Interviewer: The target is the TusC homolog from Pseudomonas aeruginosa: MSQSLLIISRQSPWSGPSAREALDIALAGGAFDLPVGMLFLDDGAFQLAPGQHPAHLQQKDLQANLQALPMFGVDDLYVSARSLRERGLAEERLALAVEVLDDQALRDLLQRYDQVITL

The starting binder is a nanobody: EVQLLESGGGEVQPGGSLRLSCAASGFTVSTYIMSWYRQAPGKQREWVSTIRPSGRTRYAESVKGRFTISRDNAKNTLYLQMSSLRAEDTAVYYCAAAMDSGRLEILRGMAVEIYWGQGTLVTVKP

Predicted complex (target, then binder):
Amino acid sequence: MSQSLLIISRQSPWSGPSAREALDIALAGGAFDLPVGMLFLDDGAFQLAPGQHPAHLQQKDLQANLQALPMFGVDDLYVSARSLRERGLAEERLALAVEVLDDQALRDLLQRYDQVITL
Amino acid sequence: EVQLLESGGGEVQPGGSLRLSCAASGFTVSTYIMSWYRQAPGKQREWVSTIRPSGRTRYAESVKGRFTISRDNAKNTLYLQMSSLRAEDTAVYYCAAAMDSGRLEILRGMAVEIYWGQGTLVTVKP
């Protein structure tokens, strides 16, 4: 059995390559049938902003690849509720269907994966 | 030119069934990753189901046991058989296709290219 991997994506679309790199690793893992989940945390929550939000200016490739996550086998997708609140992002208007987790559920999530990496 | 044309939507009673079709042209459905997505009024587009070139299928938890994705390679058509329909299944349903090799394009720093249909409306009456 393959070990499960949770990828924690913490960077905004505009703060360098980490948001795209985390997404690319997740897509590759899912495409090869590895058990991969993805958690959007801190500024990573801006990746989930609606498509017309300023966070996605000149970032169309990122938005397209986010939509591809479940198609490529990554449908275990999560976001921190606190990260959304701190950034003024409404959970009902996110650009991607994700499970919104409070801090306790987030702690429980981390225990369910064999490996956790943060970008 | 890649084209996807959905059909089969309509109004149905709760507990009823519908079969959606997605006629593809410009590529062979058996060589692409094929998916259904849906978008309810006022909500984001959400993934429903995928069939890979290998024939392996995956389903969103909300539809497991009620929906079946399949394809007919002779007709170059993707299907979604929906049963036990509920009010929350009301949405515009979209067919989506991506090349299986798209994962290699991701590793090269390129965007995954997803082709979308125009959608077909499914309404489950209250």

How does it sit?

Designer: Every structure and binding verdict here comes from computation, not measurement. Numbering is sequential along each chain, without an antibody scheme. Binder I33, A98, V112 and I114 gather around a hydrophobic helical patch, the target's A68, M71 and F72. In CDR2, R52 and R56 form salt bridges with target D33, and R58 with target D75. In CDR3, R103 rests on target A31 and F32, and I106 on target D24 and L27.

Interviewer: What consequence does S35I+T50Y+A96F+G109N have for binding?

Designer: Predicted binding becomes far weaker. Binder S35, T50 and A96 originally graze target M71, and G109 grazes target R20. Larger side chains may crowd that methionine, but the mutant has no reliable pose to confirm it.

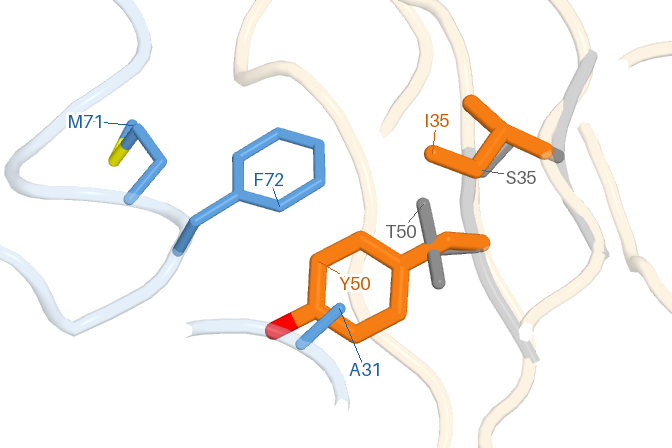
T50Y+S35I near target A31, M71 and F72, with the old binder overlaid on the new pose, old side chains gray, new ones orange and target residues blue. Throughout, dashed lines are the polar contacts of just the one model drawn; only those that persist from model to model count as bonds in the text.

Interviewer: Quick check on R52K+R56K+R58K+M110A: gain, loss, or wash?

Designer: A predicted wash. Binder K52 and K58 keep the salt bridges to target D33 and D75, though K56 loses its own. Binder A110 still hydrogen-bonds to target R20 through its backbone, which needs no methionine side chain.

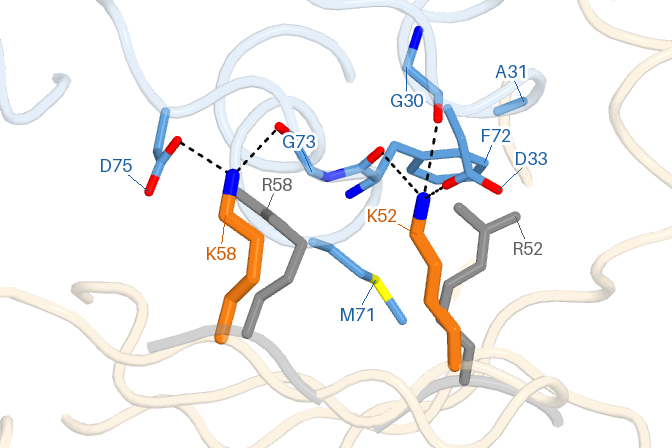
R52K+R58K with target G30, A31, D33, M71, F72, G73 and D75.

Interviewer: Does R52K+R56K alone make the association less stable?

Designer: No, modelled stability is about the same. Both lysines pair with target D33, and binder position 52 shifts its hydrogen bond from the backbone of target A31 to G30. Either positive side chain seems to serve.

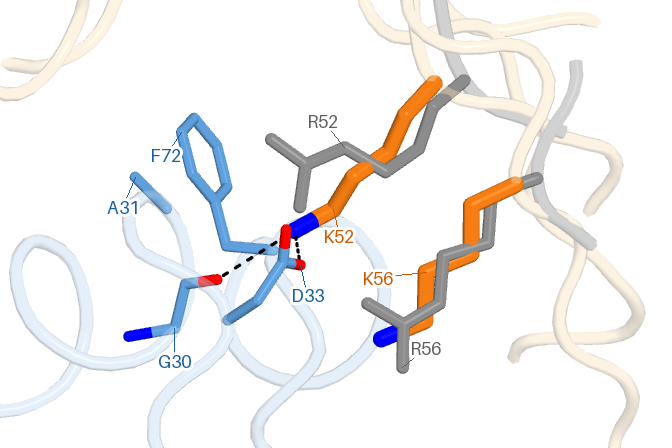
R52K+R56K with target G30, A31, D33 and F72.

Interviewer: Does M99E+V112I favour or disfavour binding?

Designer: It is predicted to do neither. Binder E99 loses methionine's faint touch on target F72. Binder I112 holds that ring but drops valine's contacts with target N65 and A68. New packing elsewhere, including binder L107 on target F32, may compensate.

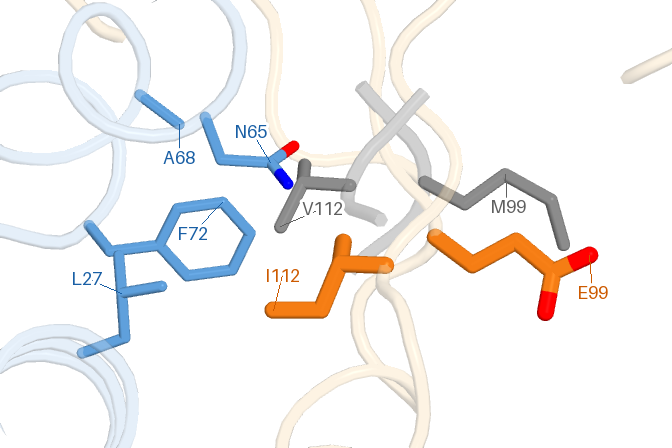
V112I+M99E with target L27, N65, A68 and F72.

Interviewer: Does R103I+A111Y improve recognition of the target?

Designer: No, computed recognition is essentially unaffected. Binder I103 gives up arginine's hydrogen bond to target A31 and lies against A28 and F32, perhaps an even trade on a nonpolar surface. Binder Y111 only skims target D61, where alanine packs.

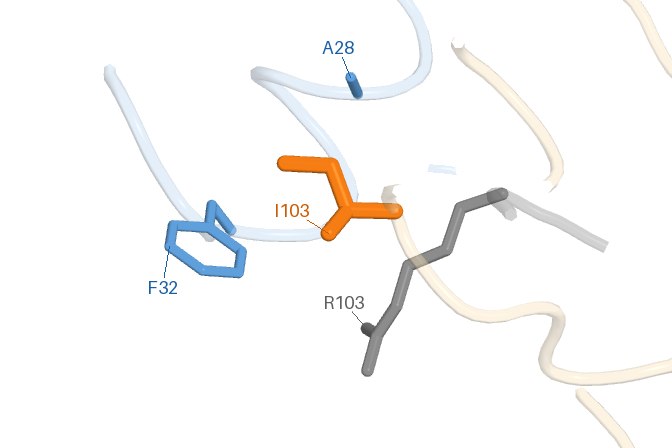
R103I with target A28 and F32, the old binder overlaid on the new pose.

Interviewer: Is T50I+I106F expected to keep, gain or lose binding?

Designer: It is expected to lose a great deal. Binder I50 settles onto target P70 and M71, while F106 exchanges target D24 for F72. Binder R52 loses its salt bridge and A98 leaves target F72. Rearranged packing may be responsible, though these contacts hardly explain so large a loss.

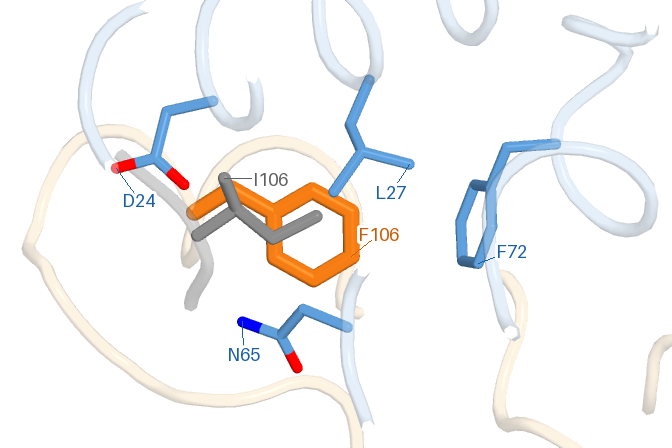
I106F with target D24, L27, N65 and F72.

Interviewer: What does M99D+R103L do to binding?

Designer: Predicted binding becomes weaker. Binder D99 makes no lasting contact, and L103 touches target A31 and F72, giving up F32 and arginine's hydrogen bond. Binder R52 also loses its bridge to target D33. The effects of the two edits cannot be separated.

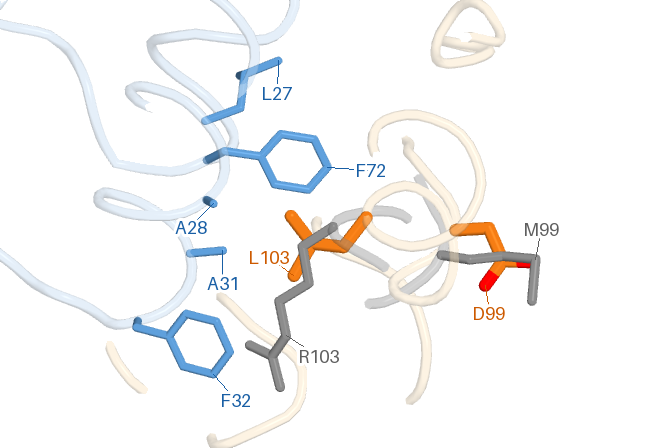
R103L+M99D with target L27, A28, A31, F32 and F72.

Interviewer: S35V+R52F+G102F+A111D: gain, loss, or wash?

Designer: A large predicted loss, with no dependable pose. Phenylalanine cannot replace binder R52's salt bridge to target D33, and D111 puts an acid where alanine meets target D61. Both are plausible penalties, but neither is isolated.

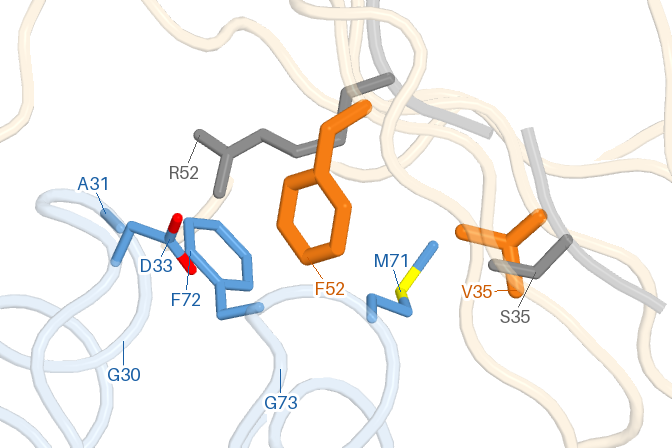
R52F+S35V with target G30, A31, D33, M71, F72 and G73.

Interviewer: Does A98I+R103V destabilize the association?

Designer: No, computed stability is about level. Binder I98 covers target M71 and F72 as alanine does, and V103 stays on target A31 and F32 without arginine's hydrogen bond. Both sites appear to tolerate branched hydrophobic residues.

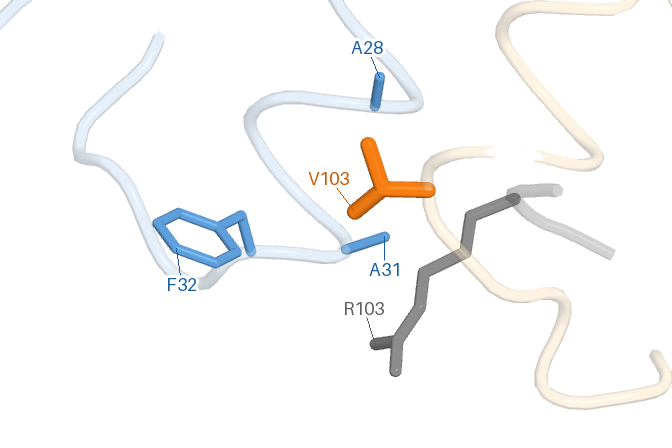
R103V with target A28, A31 and F32, the old binder overlaid on the new pose.

Interviewer: Comment on whether R103L+G109D favours or disfavours binding.

Designer: It disfavours binding in the prediction. Binder L103 retains target F32 but loses A31. Binder D109, replacing a glycine that brushes target R20, comes close to target D24, so repulsion between the acids may contribute.

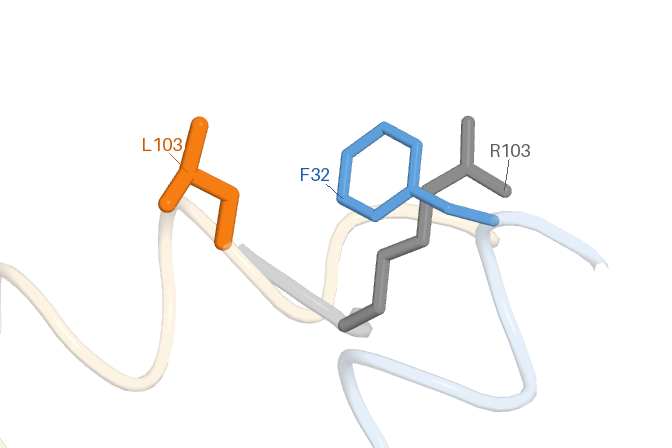
R103L with target F32, the old binder overlaid on the new pose.

Interviewer: Does S35D+G102F+R103Y+I106F confer better recognition?

Designer: No, modelled recognition worsens. None of the new aromatic rings holds a target contact, so the packing supplied by binder R103 and I106 disappears. Binder D35 presses against target M71, probably a poor setting for a charge.

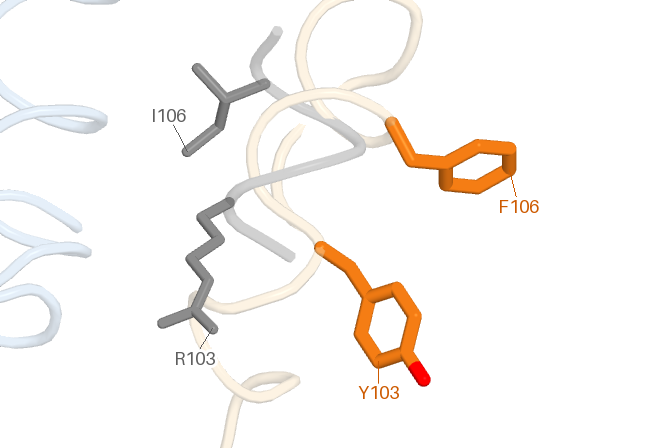
I106F+R103Y, the old binder overlaid on the new pose, with no target residue near enough to draw.

Interviewer: Should R103T+L107Y keep, gain or lose binding?

Designer: It is predicted to keep it. Binder T103 preserves packing on target A31 and F32, while Y107 reaches target A28 and F32 where leucine only grazes A28. The added contact brings no clear benefit, and the starting sequence remains the working design.

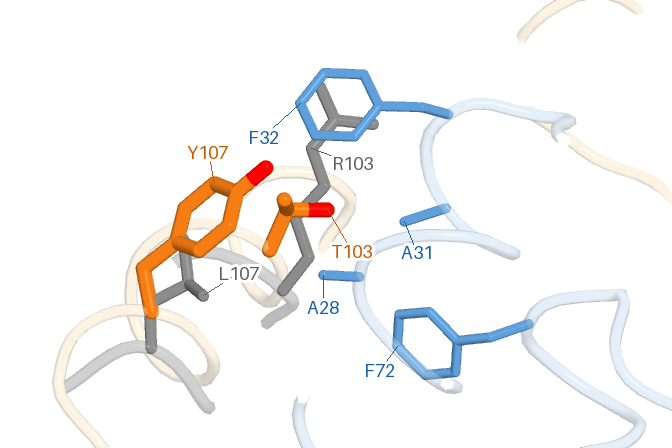
R103T+L107Y with target A28, A31, F32 and F72.

Interviewer: What consequence does R52K+R103P have?

Designer: Predicted binding becomes stronger, making this the working design. Both positions give up hydrogen bonds to target A31, but binder K52 keeps the bridge to target D33, and P103 spreads across target A28, A31 and F32. Proline's compact ring may suit this nonpolar surface while stiffening the loop. R52K is neutral in earlier combinations, which points toward the proline without proving it.

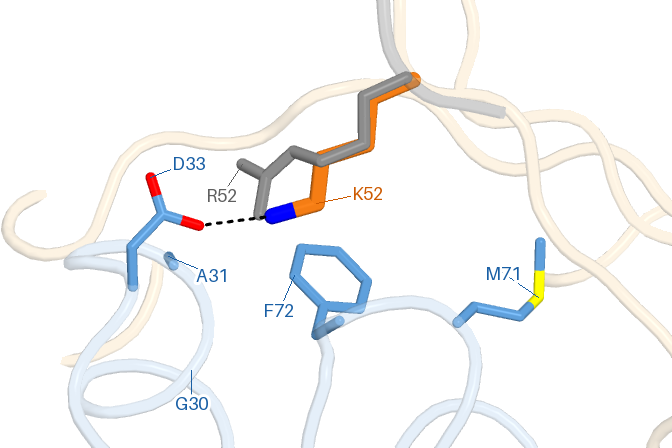
R52K with target G30, A31, D33, M71 and F72.

Interviewer: Is S101Y+V112I a gain, a loss, or a wash?

Designer: A slight computed gain, and both edits join the working design. Binder Y101 rests on target F72, which serine scarcely reaches. Binder V112 now packs only against that ring, whereas I112 adds target L27, N65 and A68, plus a backbone hydrogen bond to N65. V112I with M99E is neutral, so any benefit may depend on its surroundings.

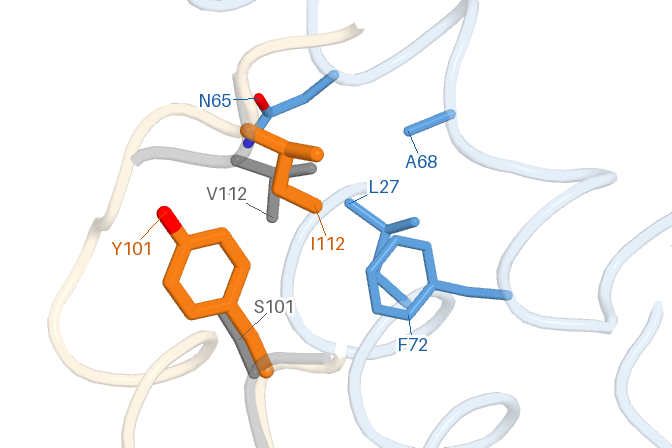
V112I+S101Y with target L27, N65, A68 and F72.

Interviewer: Does T50F+I106Y make the association less stable?

Designer: No, predicted stability hardly moves. Binder F50 adds target G73 to its M71 contact, and Y106 swaps target D24 for A31. Meanwhile binder A98 and Y101 lose their packing, perhaps cancelling the additions. Bulk alone therefore seems unable to explain the earlier losses at these positions.

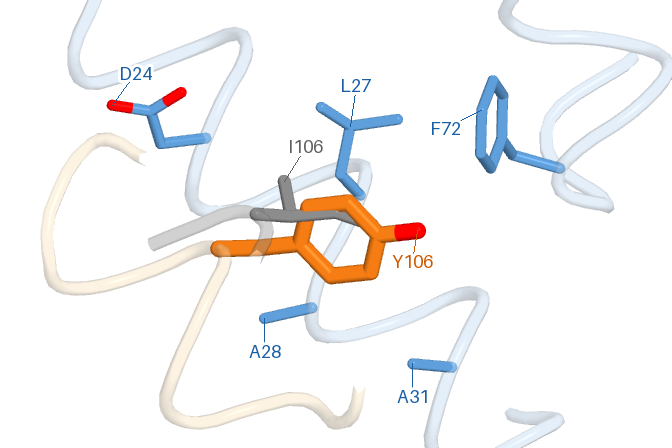
I106Y with target D24, L27, A28, A31 and F72.

Interviewer: Does K52R+T57I+Y101R+P103R favour or disfavour binding?

Designer: It strongly disfavours modelled binding. Binder R52 turns to target F72 instead of bridging to D33, R101 loses tyrosine's packing, and R103 lacks proline's contact with target A28. Binder position 57 stays off the interface, while M110 loses its backbone hydrogen bonds. The cost may be shared among several edits.

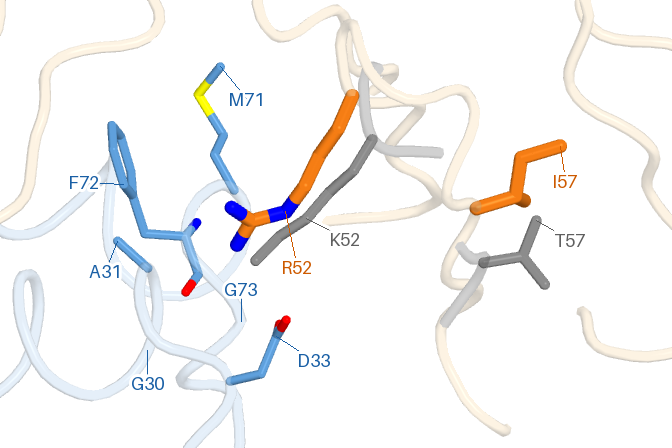
K52R+T57I with target G30, A31, D33, M71, F72 and G73.

Interviewer: Does I33L+P103V improve recognition?

Designer: No, predicted recognition is much the same. Binder L33 covers target M71 and F72 like isoleucine, and V103 keeps target A28 and F32 while losing A31. Proline thus appears replaceable in this setting, but the working design stays unchanged.

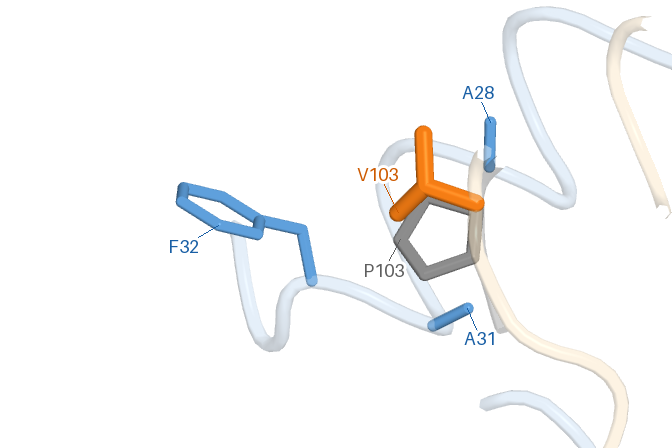
P103V with target A28, A31 and F32.

Interviewer: Is the R56K+A98V+M110A+A111P mutant likely to keep, gain or lose binding?

Designer: It is expected to gain, and becomes the working design. Binder V98 touches both target M71 and F72, where alanine reaches only M71. Yet binder K56 loses the bridge to target D33, A110 and P111 make no lasting contact, and Y101 leaves target F72. Snugger packing or a stiffer loop might outweigh those losses, but the contacts alone do not explain the gain.

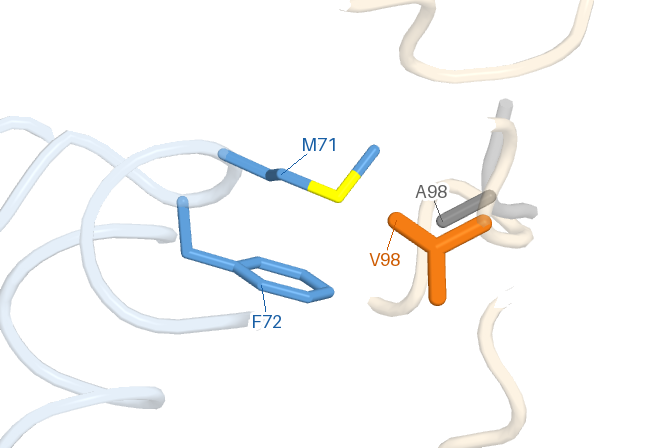
A98V with target M71 and F72.

Interviewer: Which design is best overall?

Designer: That one, carrying R52K+R56K+A98V+S101Y+R103P+M110A+A111P+V112I. It is predicted to bind far better than the start, with a confidently modelled interface: EVQLLESGGGEVQPGGSLRLSCAASGFTVSTYIMSWYRQAPGKQREWVSTIKPSGKTRYAESVKGRFTISRDNAKNTLYLQMSSLRAEDTAVYYCAAVMDYGPLEILRGAPIEIYWGQGTLVTVKP

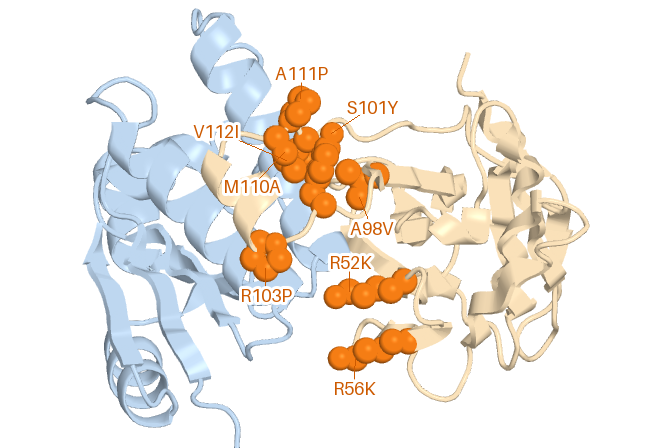
The final complex, with the target pale blue, the binder pale orange and side chains that differ from the start as orange spheres.

Interviewer: What does this target want from a binder?

Designer: The predictions favour aliphatic packing around target M71 and F72, supplied by binder I33, V98, I106, I112 and I114, with small S35 and A96 alongside. Target A28, A31 and F32 suit a compact residue at binder 103, such as proline. The target's acids D33 and D75 call for positive charges at binder 52 and 58, while the bridge from 56 appears dispensable. Framework Y37 and W47 extend the interface over target Q67 and P70.

The predictions disfavour combinations that replace binder S35, remove the charge at 52, put leucine or tyrosine at 103 or phenylalanine at 106, or bring acids near target D24 or D61. Those warnings come from grouped edits, so each is a reason for caution rather than a rule for one residue.